The target is a LytTR family transcriptional regulator DNA-binding domain-containing protein from Paenibacillus.

Target sequence: MFLSLTKDVEGKSGFYQIKPDDVLYLSHEDGRVLFHLKNEEYTALGSLKYFYAALNASGYRYEKVDRNTVVNMDNVVLIDQNRGMLYFDEKISPYSKSCTIALTNYRSIVKQIMAINPSLIIN

Starting nanobody binder, numbered sequentially: QVQLVESGGGSAQPGGSLRLSCAVSGSLSDDIALGWFRQAPGKQRELVARIIQSLDTTNYADSVKGRFTISRDNGWNTVYLQSNSLKPEDSAVYYCNVQDFQEGTYEVTNYWGQGTQVTVSS

Backbone model:
């Protein structure tokens, strides 16, 4: 399955075909949804609620981790307990993409990711 | 005080079976995972199998899938590992583990047993 996404809200970049498997997380910023990949970002009009529902109905495993943030749980490899953050790489650098996890969501999120990834690192 | 007591380790021939048991006692929340890890000499401790209570979901390391089965009693006081089709590569110290998921913290508390040796002859 592919998503047709643009790089700008005016659609001037045209459409790119993006696999939901390659998405790390979604964020809601300035009335748009950003799709964050390892080295790229794409944009769609709409809401996090809409994309969260559509992706999960399509058999993907996305979950709300914090206000305005939805993570692709299949791509999480590390959770930093001291910072309440999740990462998509084992080796953390200043360039590593990350998401905060709201404390109220943490227990549920960590268990769900553990059920998906038996090799999850929890620091 | 949480205590974990493993039993059932020992020696086996290739293709043989062992059943590990772990008795769990002490103060735990109602939100835990029960599991088995193993560590061979010179290697890092690795997950073998785990049951997550709230999800009633099991995980297995790829190296043991289809050969090992994790189970528990109804009260979540004992966890078992049925280890079939044993290979020399399965030789390690096996550790019982409880992960306790407490509300209001990011910390996942781990409790470990003393370990039980499993040796599969080559």
């Amino acid at each position: 399955m592919f998503l047709s996404l643009t790089k700008d809200v005016e659609g001037k970049s045209g459409f790119y075909q993006i696999k939901p498997d390659d998405v790390l997380y979604l964020s809601h910023e300035d009335g748009r949804v950003l799709f964050h990949l390892k080295n790229e970002e794409y944009t769609a009009l709409g809401s996090l609620k809409y994309f969260y529902a559509a992706l999960n109905a399509s058999g993907y495993r996305y979950e709300k981790v914090d206000r305005n943030t939805v993570v692709n749980m299949d791509n999480v490899v590390l959770i930093d307990q001291n910072r309440g953050m999740l990462y998509f790489d084992e080796k953390i650098s200043p360039y590593s993409k990350s998401c905060t996890i709201a404390l109220t969501n943490y227990r549920s999120i960590v268990k769900q990711i553990m059920a998906i990834n038996p090799s999850l690192i929890i620091n | 005080q949480v205590q974990l007591v493993e039993s059932g380790g020992g020696s086996a021939q290739p293709g043989g079976s062992l059943r590990l048991s772990c008795a769990v006692s002490g103060s735990l929340s109602d939100d835990i995972a029960l599991g088995w890890f193993r560590q061979a000499p010179g290697k890092q401790r690795e997950l073998v199998a785990r049951i997550i209570q709230s999800l009633d979901t099991t995980n297995y390391a790829d190296s043991v899938k289809g050969r090992f089965t994790i189970s528990r009693d109804n009260g979540w006081n004992t966890v078992y590992l049925q280890s079939n089709s044993l290979k020399p590569e399965d030789s390690a110290v096996y550790y019982c583990n409880v992960q306790d998921f407490q509300e209001g913290t990011y910390e996942v508390t781990n409790y470990w047993g003393q370990g039980t040796q499993v040796t599969v002859s080559s």

All structures and effects on binding described here are computed, not measured.

The first mutant carries S54A in CDR2, where the binder's Ser54 hydrogen-bonds to the target's Lys111. Should this change be made, recognition of the target is predicted to continue about unaltered. Ala54 only grazes Lys111, which suggests that the hydrogen bond adds little. The starting design remains the baseline.

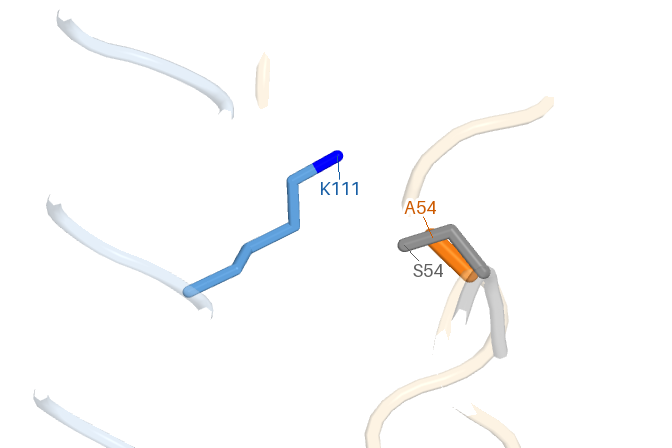
S54A beside the target's Lys111, with the old side chain gray, the new one orange and target residues blue, as in all close-ups. Dashes in these pictures mark polar contacts in a single prediction; the text goes by what most predictions agree on, which may be fewer bonds.

V108I changes a CDR3 valine whose backbone hydrogen-bonds to the target's Gln81. This change in the binder strengthens predicted binding. Ile108 keeps the bond and also packs against the target's Tyr106 and Ile122, so its extra carbon probably reaches a nonpolar surface that valine falls short of. V108I enters the baseline.

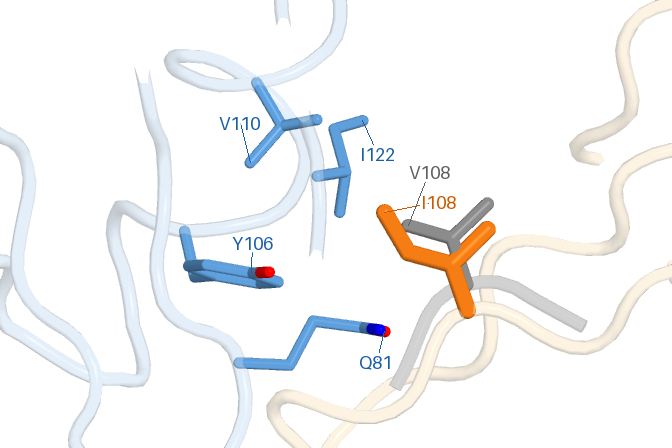
V108I with the target's Gln81, Tyr106, Val110 and Ile122.

Q102F, Y106V and E107Q come together in CDR3. The binder's Gln102 and Glu107 only brush the target's Arg107 and Gln81, respectively. Its Tyr106 packs against the target's Gln81, Gly84, Leu103 and Tyr106, hydrogen-bonds to the backbone of Ile101 and Leu103, and bonds through its own backbone to the target's Tyr106. In the model, these changes make the nanobody bind far worse. Phe102 and Val106 form backbone hydrogen bonds to the target's Arg107, and Gln107 engages Gln81 and Asn82, but the tyrosine's network is gone. That loss is a likely cause, though it is not isolated.

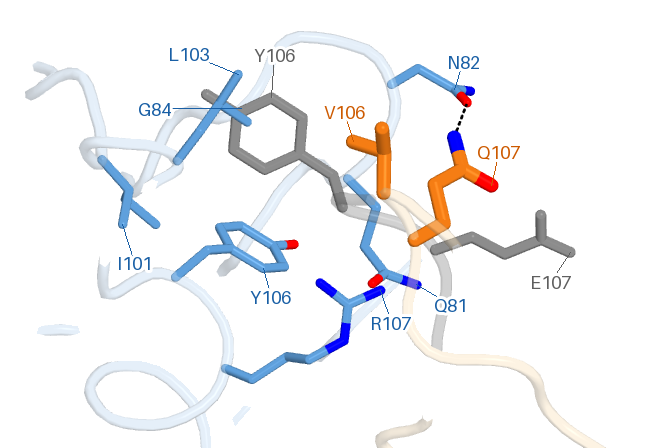
Y106V and E107Q with the target's Gln81, Asn82, Gly84, Ile101, Leu103, Tyr106 and Arg107.

The next mutant combines I52T, F101L and Y106D. Besides the binder's Tyr106, it replaces Ile52, which lies against the target's Lys111, Met114 and Ala115, and Phe101, which rests on Arg107, Lys111 and Met114. With these changes, recognition is expected to deteriorate sharply. The model finds no reliable pose. All the new side chains are smaller, and some more polar, so lost packing is plausible.

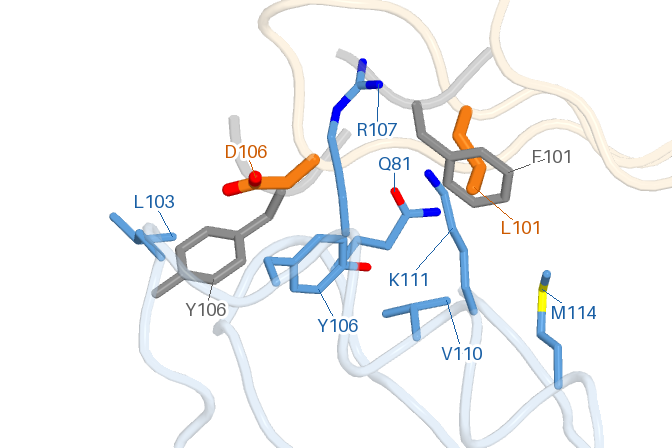
Y106D and F101L with the target's Gln81, Leu103, Tyr106, Arg107, Val110, Lys111 and Met114.

R50P replaces the CDR2 arginine that packs on the target's Met114 and hydrogen-bonds to its backbone. The change greatly weakens predicted binding, and the binder cannot be placed with confidence. Proline lacks arginine's reach and hydrogen-bond donors, and may also distort the binder's strand.

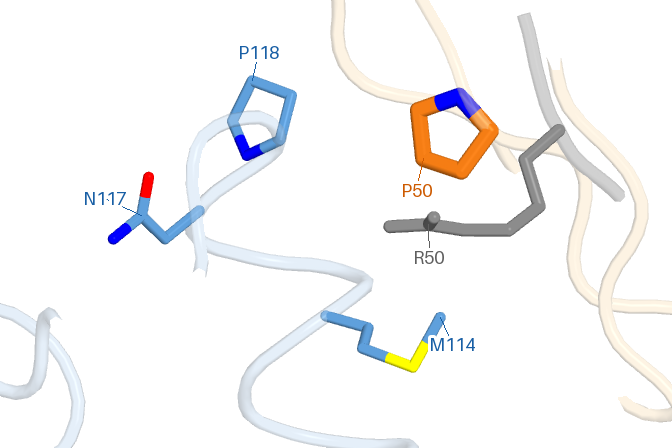
R50P with the target's Met114, Asn117 and Pro118.

F101W, E103A and Y106V alter both CDR3 aromatics described above, along with Glu103, which leans on the target's Arg107. The model has this mutant binding far worse. Trp101 keeps the phenylalanine's partners, Ala103 makes no lasting contact, and Val106 packs only on the target's Tyr106. Valine again fails to reproduce the tyrosine's contacts, though the other changes may contribute.

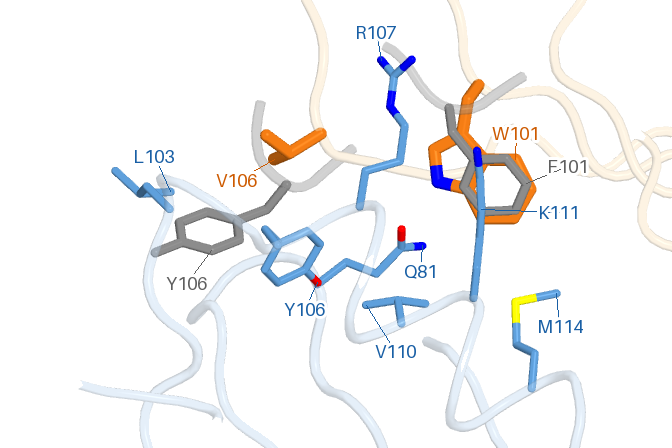
Y106V and F101W with the target's Gln81, Leu103, Tyr106, Arg107, Val110, Lys111 and Met114.

Y106D, E107T and I108L cover the binder's extensively bonded Tyr106, its lightly engaged Glu107, and Ile108, which meets the target's Gln81, Tyr106 and Ile122. Should all three be made, predicted recognition falls steeply. No dependable pose emerges. Aspartate may be a poor fit where a ring lay against the target's Leu103, but the effects cannot be separated.

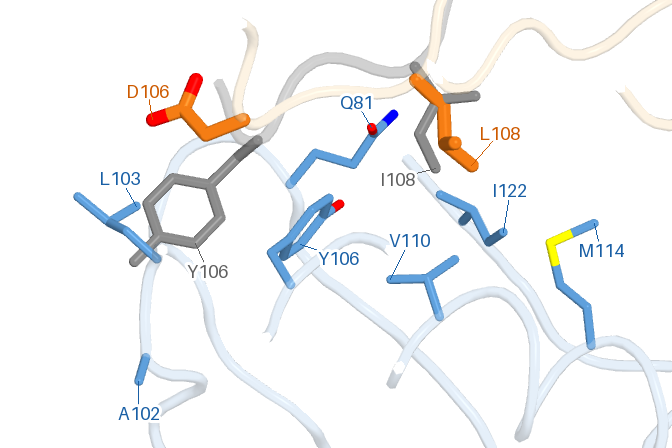
Y106D and I108L with the target's Gln81, Ala102, Leu103, Tyr106, Val110, Met114 and Ile122.

N59G, Y106S and E107W pair changes at the same CDR3 tyrosine and glutamate with one at CDR2 Asn59, which packs on the target's Ala115 and Pro118 and hydrogen-bonds to the Ala115 backbone. Together they weaken computed binding severely. The pose shifts: Gly59 skims the target's Pro118 and Ser119, Ser106 touches only Leu103, and Trp107 lies against Gln81, Leu103 and Tyr106. A neighboring ring apparently does not make up for what is removed.

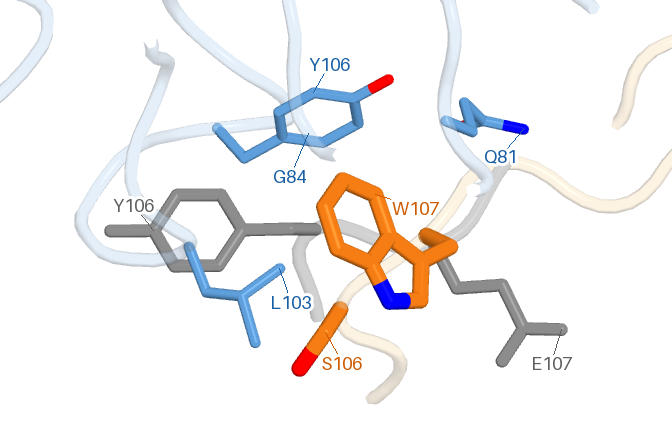
Y106S and E107W with the target's Gln81, Gly84, Leu103 and Tyr106, the old binder laid onto the new pose.

I108F puts a ring in place of the isoleucine that contacts the target's Gln81, Tyr106 and Ile122. The change is predicted to make the nanobody bind worse. Phe108 packs on the target's Tyr106, Arg107 and Val110, but loses Ile122 and the backbone bond to Gln81. The ring may be too bulky to sit where isoleucine does, and the baseline keeps Ile108.

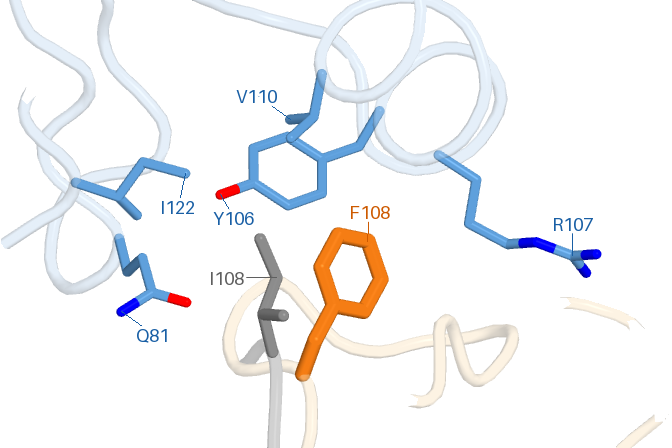
I108F with the target's Gln81, Tyr106, Arg107, Val110 and Ile122.

S54A returns alongside Q99L and E107K. The binder's Ser54 hydrogen-bonds to the target's Lys111, while its CDR3 Gln99 and Glu107 make only glancing contact with Met114 and Gln81, respectively. With these changes, recognition is expected to improve. Ala54 packs on Lys111, Leu99 packs on Met114, and Lys107 stays marginal. The binder's Phe101 and Ile108 also gain contact with the target's Val110. S54A alone was neutral earlier, and leucine against methionine is a plausible nonpolar gain, but Q99L is not tested separately. All three changes join the baseline.

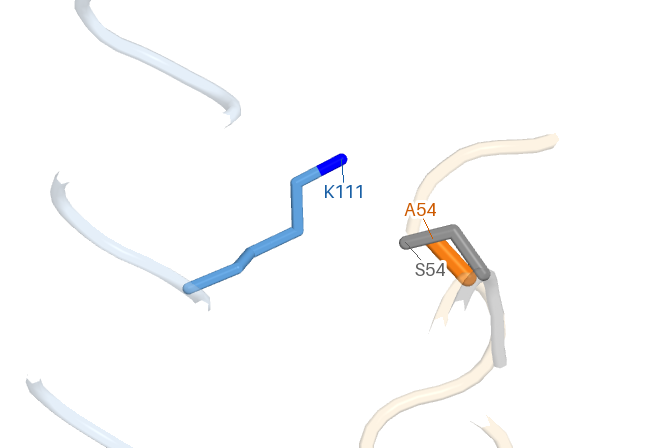
S54A with the target's Lys111.

D31Y, E103Q and K107L follow. The binder's CDR1 Asp31 forms salt bridges with the target's Arg107 and Lys111, its Glu103 rests on Arg107, and its Lys107 hardly reaches Gln81. This set greatly weakens predicted binding and leaves the pose unresolved. Removing acidic groups that face a positively charged patch is a likely explanation.

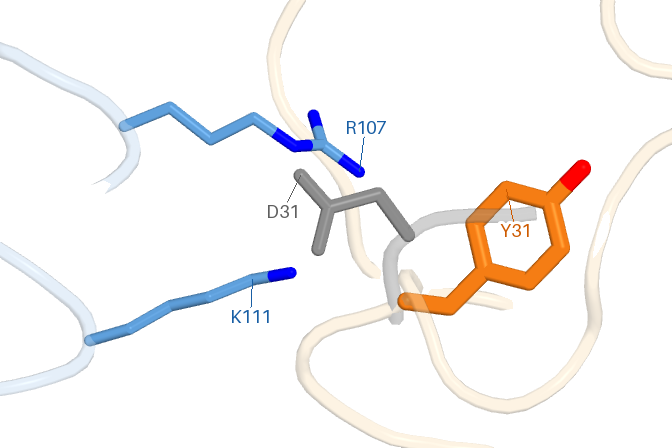
D31Y with the target's Arg107 and Lys111.

L99E, F101L and G104S all lie in CDR3. Leu99 packs on the target's Met114, Phe101 spans Arg107, Val110, Lys111 and Met114, and Gly104 grazes Leu103. The mutant is computed to bind far worse, with no trustworthy pose. A charge beside methionine and a smaller side chain at position 101 could each disrupt the nonpolar packing.

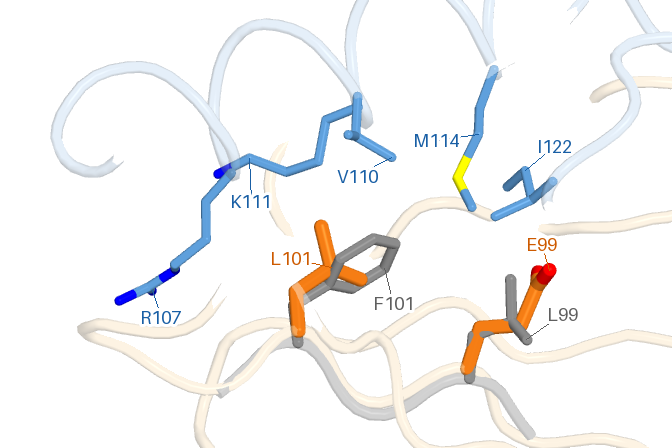
F101L and L99E with the target's Arg107, Val110, Lys111, Met114 and Ile122.

I52Y changes the CDR2 isoleucine lying against the target's Lys111, Met114 and Ala115. Should it be made, recognition is predicted to deteriorate markedly. Tyr52 retains only Lys111, and the binder's Asp31 and Ala54 stop packing on that lysine. The larger ring probably cannot settle against this helix as isoleucine does.

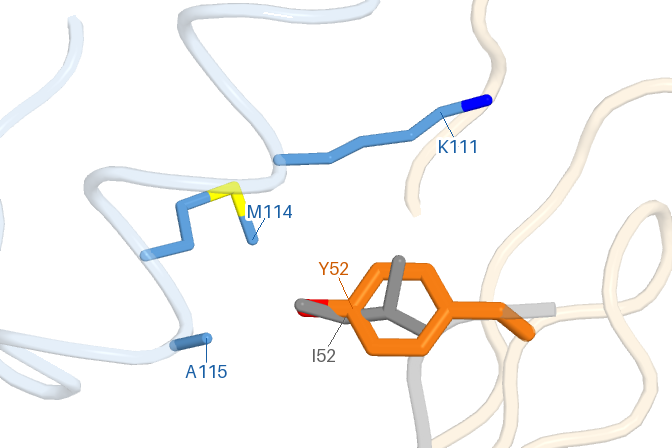
I52Y with the target's Lys111, Met114 and Ala115.

F101N, Y106V and I108Y replace the binder's Phe101 on the target's Arg107-to-Met114 stretch, its Tyr106 near Leu103, and its Ile108 against Tyr106, Val110 and Ile122. These changes sharply weaken modelled binding, and no convincing pose is found. The loss of both original rings and the added bulk at position 108 may all contribute.

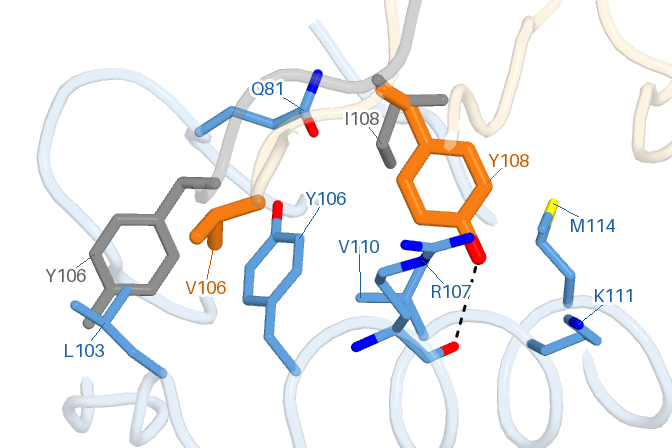
I108Y and Y106V with the target's Gln81, Leu103, Tyr106, Arg107, Val110, Lys111 and Met114.

D31V replaces the aspartate that salt-bridges the target's Arg107 and Lys111. In the model, it makes the nanobody bind far worse. Val31 has no stable contact, and although the binder's Asp30 takes up a salt bridge with Arg107, its Phe101 loses Val110, Lys111 and Met114. The charge at position 31 seems to help hold the neighboring interface in place.

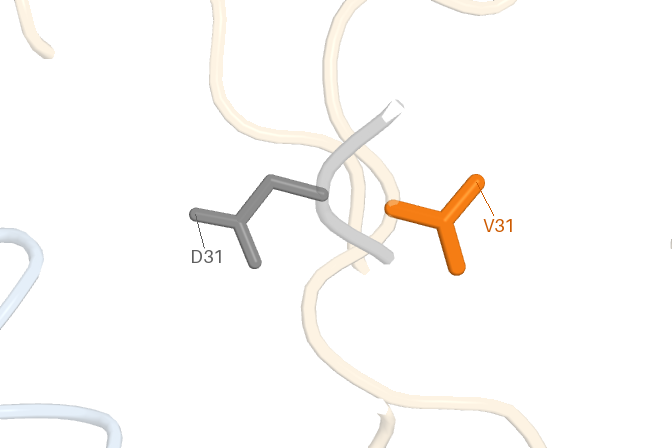
D31V with the old binder laid onto the new pose and no target residue near enough to draw.

The best design carries S54A, Q99L, E107K and V108I. It is predicted to bind far better than the start, with moderate confidence in the modelled interface.

Final sequence: QVQLVESGGGSAQPGGSLRLSCAVSGSLSDDIALGWFRQAPGKQRELVARIIQALDTTNYADSVKGRFTISRDNGWNTVYLQSNSLKPEDSAVYYCNVLDFQEGTYKITNYWGQGTQVTVSS

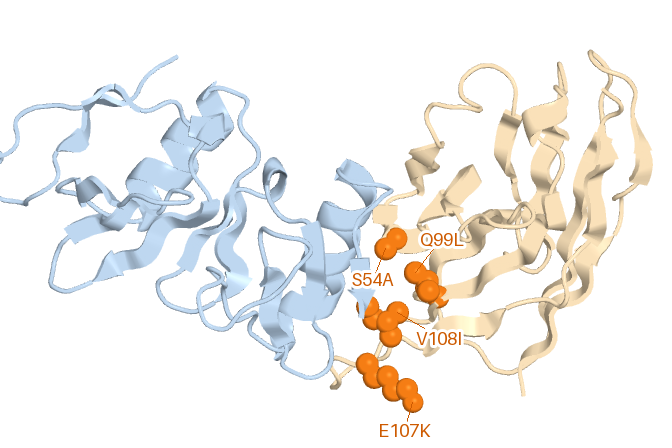
The whole final complex, target pale blue and binder pale orange, with side chains that differ from the start as orange spheres.

The predictions favor a binder that matches both the charged and the nonpolar parts of the target's helical surface. The target's Arg107 and Lys111 call for an acidic partner, supplied by Asp31. Around the target's Met114, the favored binder residues are Ile52, Arg50 and, less certainly, Leu99 and Phe101. At binder position 108, isoleucine suits the target's Tyr106 and Ile122 better than valine or phenylalanine does. The binder's Tyr106 offers a ring and hydrogen bonds near the target's Leu103, and every mutant lacking it fares far worse, although it is never changed alone. Position 54 accepts serine or alanine. The predictions argue against an uncharged residue at 31, proline at 50, aromatic bulk at 52 or 108, and small replacements for the CDR3 rings.